A binder for this site on phosphoribosylpyrophosphate synthetase from Bacteroidota faced a mixed chemical problem. Aromatic and aliphatic side chains from the target's strands, helices and loops lay among charged ones, so covering the greasy surface also meant accommodating groups that are costly to strip of water. All the structures and binding effects described here were computed, and none was measured.

Target sequence: MTLNGYDTLVEASNDLRKRGFTARYELKGNKLENIETHKTYQPEDLQIVEYHRFEGKSNPADSAIIFALEMIGEEEKGTVIMNYSSEVNMDLFAFMDKVRIKPSVSD

Starting binder, a 74-residue minibinder: SFSLEELKEMKRIALKILLDLVAYHSFPARLAAANEKNKVEKKRLEEKARILTIMINSVNGIIQYLKREIKRLQ

Computed backbone of the complex, before any changes:
Amino acid sequence: MTLNGYDTLVEASNDLRKRGFTARYELKGNKLENIETHKTYQPEDLQIVEYHRFEGKSNPADSAIIFALEMIGEEEKGTVIMNYSSEVNMDLFAFMDKVRIKPSVSD
Amino acid sequence: SFSLEELKEMKRIALKILLDLVAYHSFPARLAAANEKNKVEKKRLEEKARILTIMINSVNGIIQYLKREIKRLQ
């Protein structure tokens, strides 16, 4: 599921939380950190299950992508936000480029 | 040579291109590949995603050049 079915980043974040994606992640060094538990993850620990893009309507500097992530082999789920205001976080892009996308259909 | 204002405009254009490549091309191609059952088509989609990553890195290189030139002129 990759459709942008939300009008705003806040709407998407809220709905994803209600759907169980409650952890919040940020890049720390070369690892993704759960900001509440301080556990860190490598790209191979995670799968992207959804992503949603937002363009700043009145302020283009508010453009962002939110990724919904599942932990491979564990039940932890959460989100990470990639902002595109005046600079792209290329370290976060490089991390996310290595994260597998979960197939949405069965064989 | 380019003026400060020209460099700033080129950087804005390059950032928009980078965002489009990431959000509307790279990740959609990767999703399509992940869902593709036909092995030949899956490989084609994976190669498309690989090329898009190369394009993304190239546009970022242009952005870094522009940032240095803008800083030099300020």
């Amino acid at each position: 599921m990759t459709l942008n079915g939300y009008d705003t980043l806040v709407e998407a974040s809220n709905d994803l939380r209600k759907r169980g994606f409650t952890a919040r992640y940020e890049l720390k060094g070369n690892k993704l950190e759960n900001i509440e538990t301080h556990k860190t993850y490598q790209p191979e620990d995670l799968q992207i299950v959804e992503y949603h893009r937002f363009e700043g309507k009145s302020n283009p500097a508010d453009s962002a992508i939110i990724f919904a992530l599942e932990m491979i082999g564990e039940e932890e789920k959460g989100t990470v936000i990639m902002n595109y205001s005046s600079e792209v976080n290329m370290d976060l892009f490089a991390f996310m480029d290595k994260v597998r996308i979960k197939p949405s259909v069965s064989d | 040579s380019f003026s400060l204002e020209e460099l700033k405009e080129m950087k804005r254009i390059a950032l928009k291109i980078l965002l489009d490549l990431v959000a509307y091309h790279s990740f959609p191609a990767r999703l399509a590949a992940a869902n593709e059952k036909n092995k030949v088509e899956k490989k084609r989609l994976e190669e498309k995603a690989r090329i898009l990553t190369i394009m993304i890195n190239s546009v970022n290189g242009i952005i870094q050049y522009l940032k240095r030139e803008i800083k030099r002129l300020q």

In the starting model, the binder's first helix supplied most of the interface. Its F27 sat among target I48, Y51, F67, F93 and M96, while its D20 and R30 formed salt bridges with target R53 and D97, respectively. The second helix met target E87, M90, F93 and D97. Each design was made by replacing binder residues in the baseline, meaning the best design up to that point.

## Design 1: L15M

Computed against the starting baseline, L15M was flat for binding. On the first helix, leucine had only grazed target S86 and V88, whereas methionine rested against target E87. The shift brought no evident advantage, and leucine stayed.

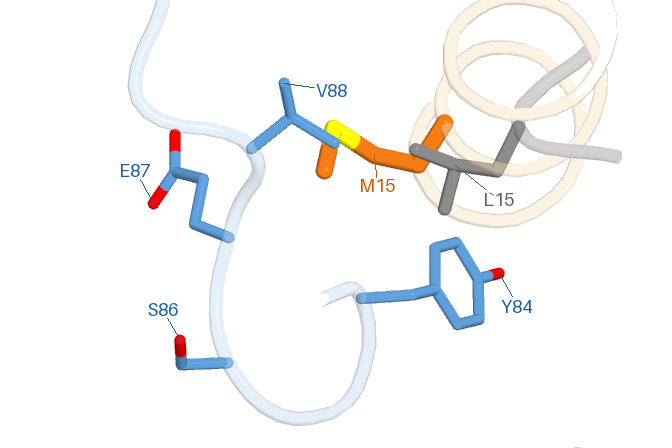
L15M, with the old side chain in gray, the new one in orange and target Y84, S86, E87 and V88 in blue. Here and below, any dashes link polar atoms that lie close in one sampled model; the description keeps to bonds found in a majority of the models.

## Design 2: N60L

N60L appeared to impair predicted binding. Both side chains lay against target M90 from the second helix, but contacts shifted elsewhere: among other changes, binder A23 lost target I65, and target F93 exchanged binder F27 for L18. The local contact alone did not explain the decline, and asparagine was retained.

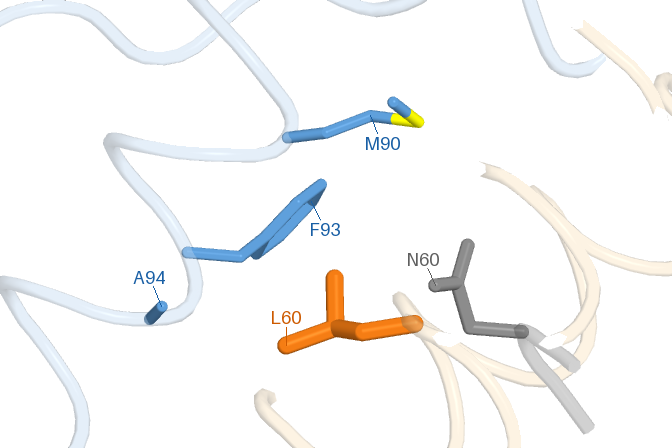
N60L with target M90, F93 and A94.

## Design 3: V22A

Given V22A, the design was expected to fall short of the baseline in binding. Alanine on the first helix still touched target F93, as valine had. With two fewer methyl groups, it probably covered that ring less fully, a reminder that a contact can survive while losing value. Valine stayed.

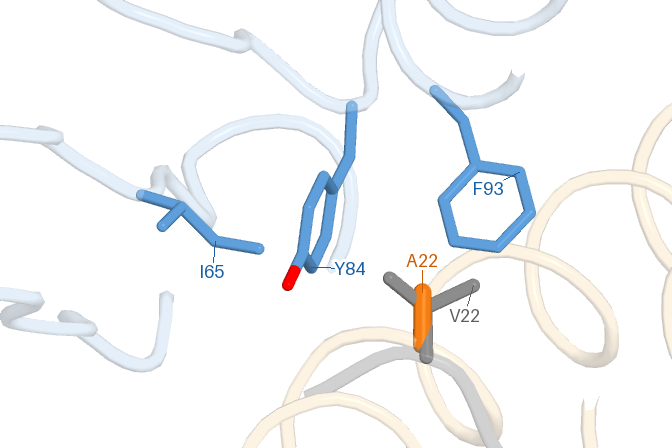
V22A with target I65, Y84 and F93.

## Design 4: S26Y

With S26Y introduced, the modelled affinity rose. Serine on the first helix had scarcely reached target D97, but tyrosine lay against target F93 and D97 and hydrogen-bonded to the latter. A ring tipped with a hydroxyl plausibly suited this pairing of aromatic and acidic neighbors. Although binder R30 lost its salt bridge to target D97 and its bond to the target M96 backbone, S26Y entered the baseline.

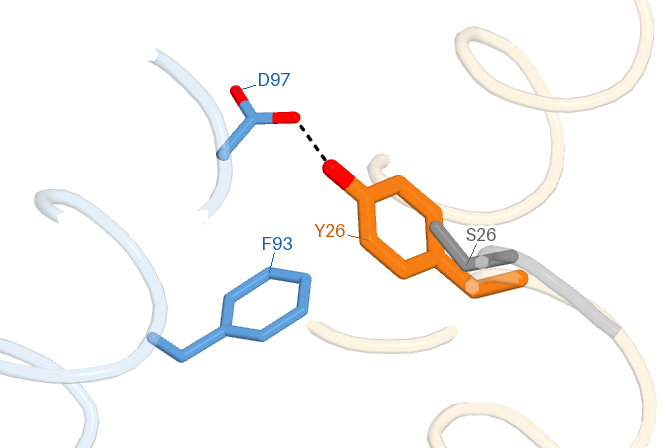
S26Y with target F93 and D97.

## Design 5: K16R + F27W

In the prediction, K16R + F27W seemed binding-neutral. On the first helix, tryptophan kept phenylalanine's contacts with target Y51 and F67 and added I48, M96 and I101, while arginine touched target P60 less closely than lysine had. The effects could have cancelled or both been negligible. Neither replacement was kept.

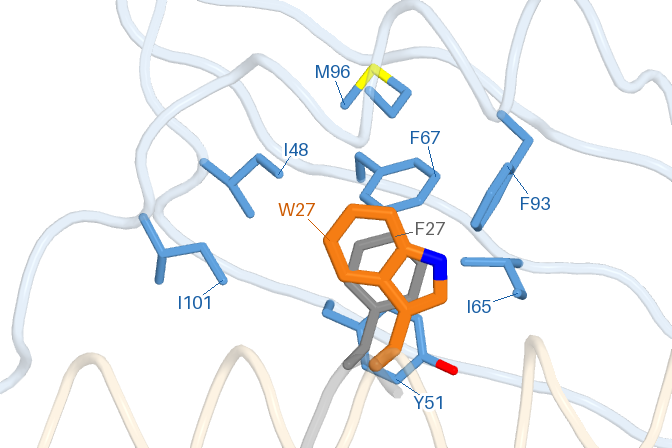
F27W with target I48, Y51, F67, M96 and I101.

## Design 6: Y24M + N60F

The computed effect of Y24M + N60F on binding was negative. Methionine on the first helix stayed against target R53 but lost tyrosine's hydrogen bonds to target R53 and E55. Phenylalanine at binder position 60 reached target V88 as well as M90. Either the lost bonds or another hydrophobic residue at 60 could have been responsible, and both replacements were dropped.

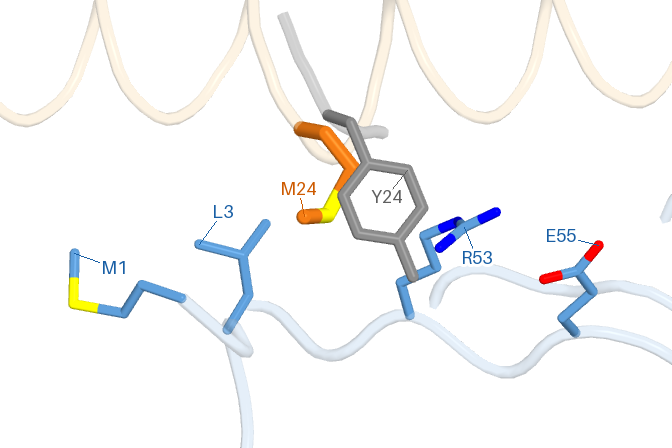
Y24M with target M1, L3, R53 and E55.

## Design 7: N57Y

N57Y appeared to improve binding in the model. Asparagine on the second helix had only brushed target M90, whereas tyrosine settled against both M90 and F93. Aromatic rings pair well with methionine and with other rings, which likely accounted for the gain. N57Y joined S26Y in the baseline.

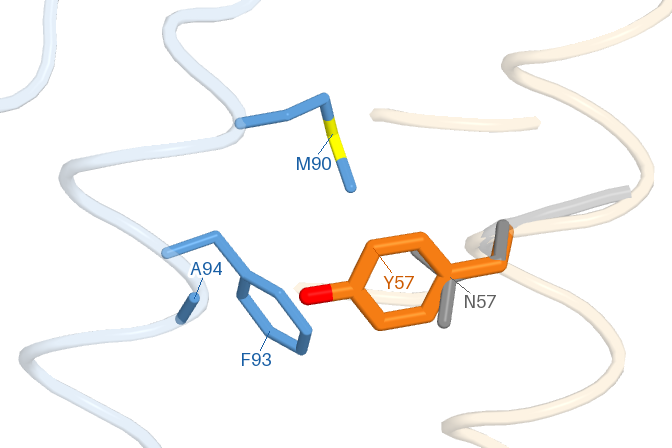
N57Y with target M90, F93 and A94.

## Design 8: K11R

Given K11R, the design was expected to equal the baseline in binding. Lysine, early in the first helix, had made glancing contact with target S86, and arginine found no consistent partner. Little seemed to be at stake here, and lysine remained.

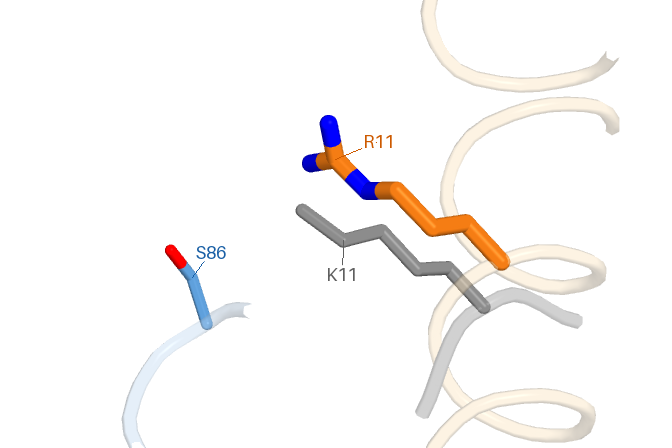
K11R with target S86.

## Design 9: R12K

With R12K introduced, the predicted affinity held steady. Arginine on the first helix had leaned on P60 in a target loop, while lysine only skimmed target N59 and P60. The charge was preserved, and the lost packing apparently mattered little. The baseline was unchanged.

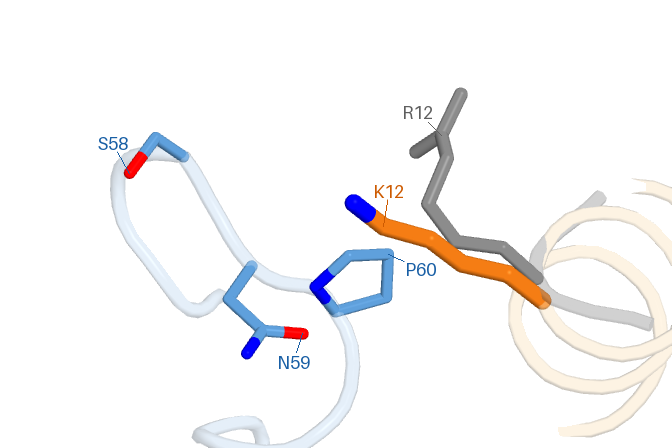
R12K with target S58, N59 and P60.

## Design 10: L19Y + I56F

As modelled, L19Y + I56F seemed neutral for binding. Tyrosine on the first helix retained leucine's contacts with target S63 and Y84, adding target E55 and a hydrogen bond to the target F54 backbone. On the second helix, phenylalanine met target M90 and F93, just as isoleucine had. Neither larger side chain was carried forward.

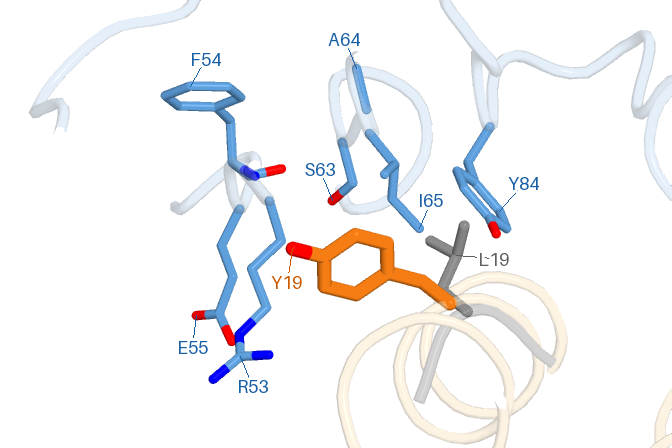
L19Y with target F54, E55, S63 and Y84.

## Design 11: Y57I

Computed against the baseline, Y57I was negative for binding. Isoleucine gave up tyrosine's hold on target M90 and F93 and made no lasting contact of its own. Together with the N57Y result, this suggested that the position needed the reach or flat face of a ring, beyond simple hydrophobicity. Tyrosine stayed.

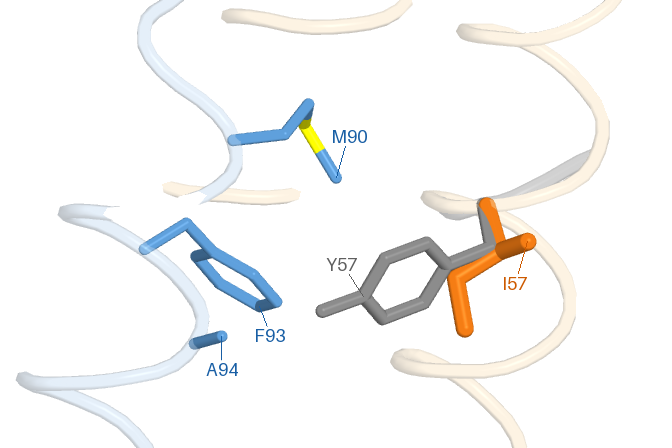
Y57I with target M90, F93 and A94.

## Design 12: L31F + N35D

L31F + N35D appeared to strengthen predicted binding. Late in the first helix, leucine had hardly reached target I101, but phenylalanine nestled among target M1, I48, V49, E50, Y51 and I101. Aspartate kept asparagine's hydrogen bond to the backbone of target S104, bonded to its side chain too, and packed against it.

The ring may have filled underused surface, and a carboxylate is a good acceptor for a serine hydroxyl. Because the replacements arrived together, neither could take the credit alone. Both entered the baseline.

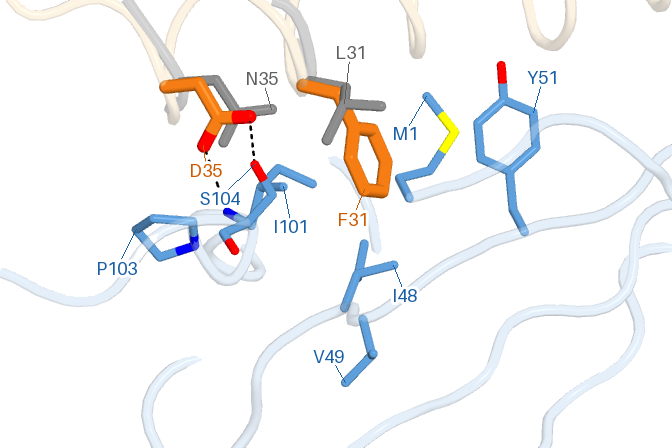
L31F + N35D with target M1, I48, V49, Y51, I101 and S104.

## Design 13: K16R + P28G

Given K16R + P28G, binding was expected to match the baseline. Like lysine, arginine formed a salt bridge with target E55 while lying near the positive target R53, and it added contacts with target P60 and the G56 backbone. At binder position 28 in the first helix, proline and glycine alike only grazed target Y51. Neither replacement was adopted.

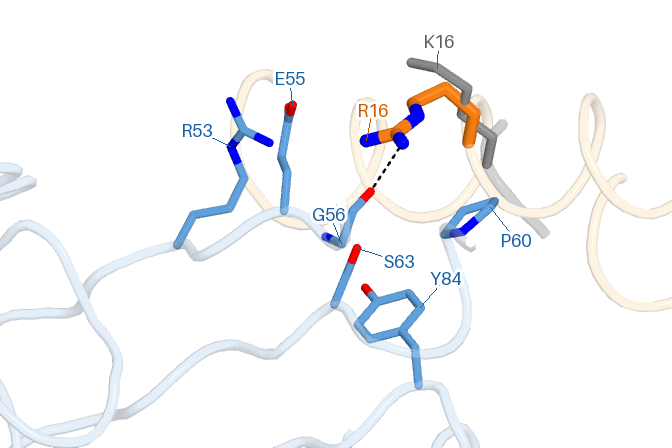
K16R with target R53, E55, G56 and P60.

## Design 14: F31Y + Y57W

With F31Y + Y57W introduced, the computed affinity fell. Binder Y31 gained hydrogen bonds to the backbone of target V49, E50 and Y51 but stopped packing against I48 and V49. Binder W57 kept target M90 and lost F93, and the salt bridge from binder D20 to target R53 also disappeared. The new bonds apparently did not repay these losses, though the cost could not be assigned to one replacement. The baseline stood.

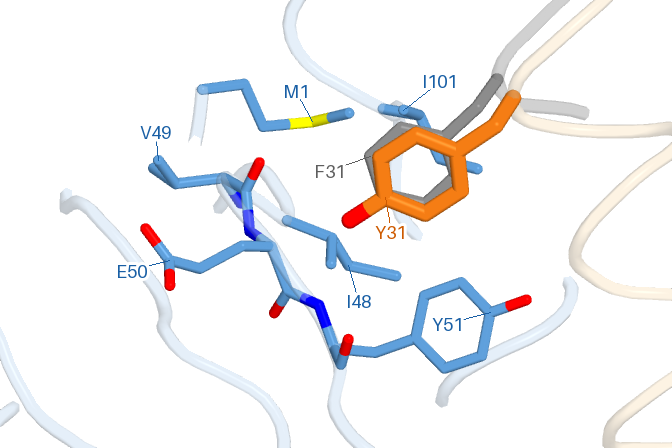
F31Y with target M1, I48, V49, E50, Y51 and I101.

## Design 15: L19E + Y24S

In the model, L19E + Y24S seemed to leave binding unchanged. Glutamate traded leucine's contacts with target S63 and I65 for a salt bridge to target R53. Serine hydrogen-bonded to that same arginine, where tyrosine had lain against it and target L3. Polar gains may have balanced lost packing, and the pair was not kept.

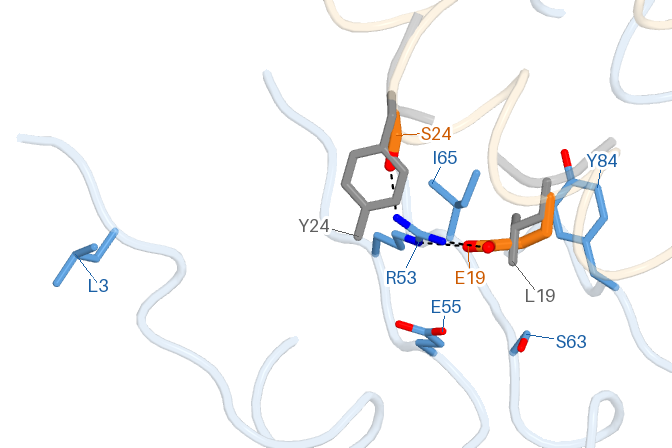
L19E + Y24S with target L3, R53, S63, I65 and Y84.

## Design 16: L19F + R50F

Relative to the baseline, the computed binding of L19F + R50F was flat. Binder F19 kept target S63, I65 and Y84 and exchanged R53 for E55 and A64, while binder D20 lost its salt bridge. Position 50, on the binder's second helix, had no persistent target contact with either side chain. Both replacements were set aside.

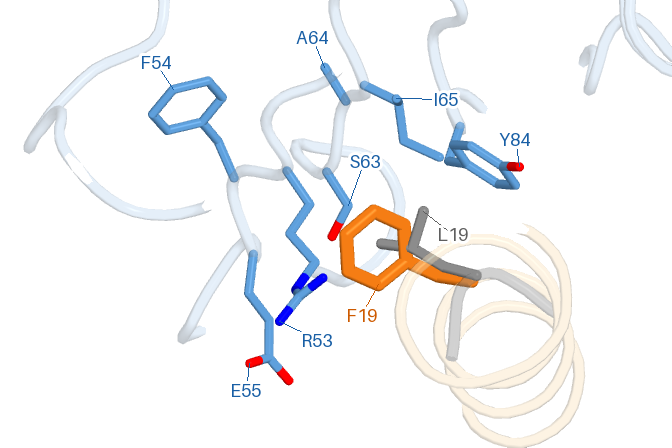
L19F with target R53, E55, S63, A64, I65 and Y84.

## Design 17: N60H

N60H appeared to have no effect on predicted binding. Histidine rested against target M90, as asparagine had. Since the designs with leucine or phenylalanine here had fared worse, the position may have preferred a polar side chain, although the baselines differed and phenylalanine was never tried alone. Asparagine stayed.

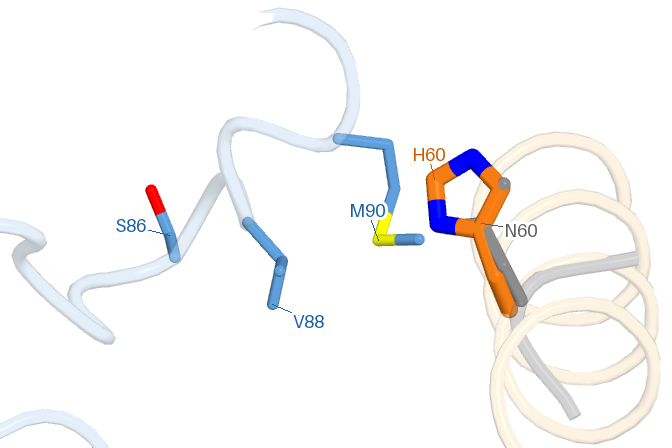
N60H with target S86, V88 and M90.

## Design 18: P28K + F31M

Given P28K + F31M, the design was expected to bind less well than the baseline. Lysine, like proline, scarcely met target Y51. Methionine retained target M1, Y51 and I101 but lost the strand residues I48, V49 and E50, and binder R30 lost its salt bridge to target D97. A flexible chain may have covered this patch less well than a ring, but a cost from lysine could not be excluded. Neither was kept.

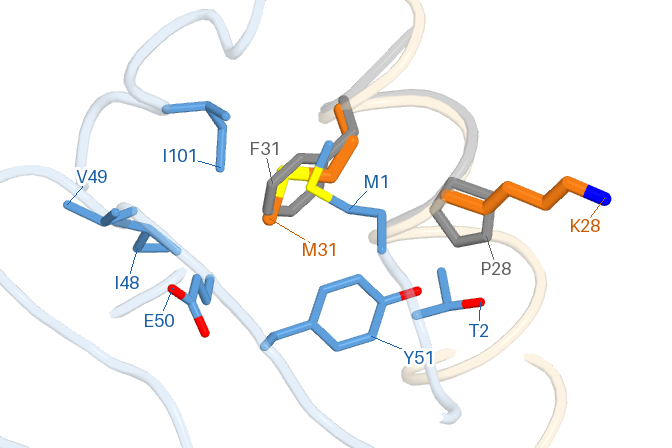
P28K + F31M with target M1, I48, V49, E50, Y51 and I101.

## Design 19: K37E

With K37E introduced, the modelled affinity stayed about level. Lysine in the binder's loop had just brushed target V105, and glutamate made no regular contact. The charge reversal probably lay too far toward the edge of the interface to matter, and it was not adopted.

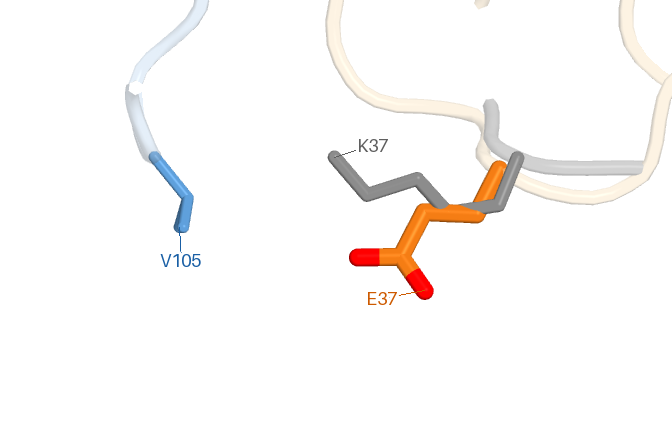
K37E with target V105.

## What this target wanted

The best design overall was design 12, which carried S26Y + L31F + N35D + N57Y. It was predicted to bind far better than the starting binder, and its interface was modelled with confidence.

Final sequence: SFSLEELKEMKRIALKILLDLVAYHYFPARFAAADEKNKVEKKRLEEKARILTIMIYSVNGIIQYLKREIKRLQ

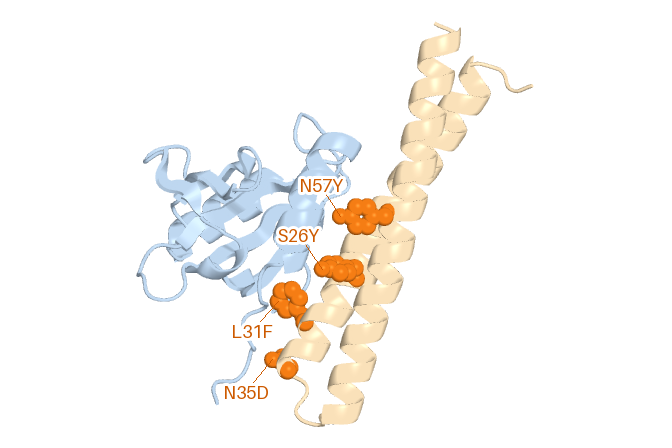
The whole final complex, with the target in pale blue, the binder in pale orange and the side chains that differ from the start as orange spheres.

The predictions favored aromatic side chains where the original residues had fallen short of hydrophobic target surface. The clearest cases were binder Y26, spanning target F93 and D97, and binder Y57, covering target M90 and F93. Valine was also preferred to alanine at binder position 22, against the same F93. Binder F31, over the target strand from I48 to Y51, and binder D35, bonded to target S104, were favored as a pair.

Around these, the final model retained binder F27 against target Y51 and F67, and salt bridges from binder K16, D20, R30 and K67 to target E55, R53, D97 and E87, respectively, though their separate worth was not established. Binder position 60 did best with polar asparagine or histidine. Binder position 19 accepted aromatic or acidic residues in paired replacements, and the changes at peripheral positions 11, 12, 15 and 37 offered no gain.

The predictions argued against alanine at binder position 22, isoleucine at 57 and leucine at 60. Less certainly, because they came in pairs, they disfavored methionine at 24, tyrosine or methionine at 31, tryptophan at 57 and phenylalanine at 60. Extra bulk or hydrogen bonds were no guarantee of improvement: the favored binder placed rings of suitable size on the patches around target F93 and Y51 and supplied polar partners at their edges.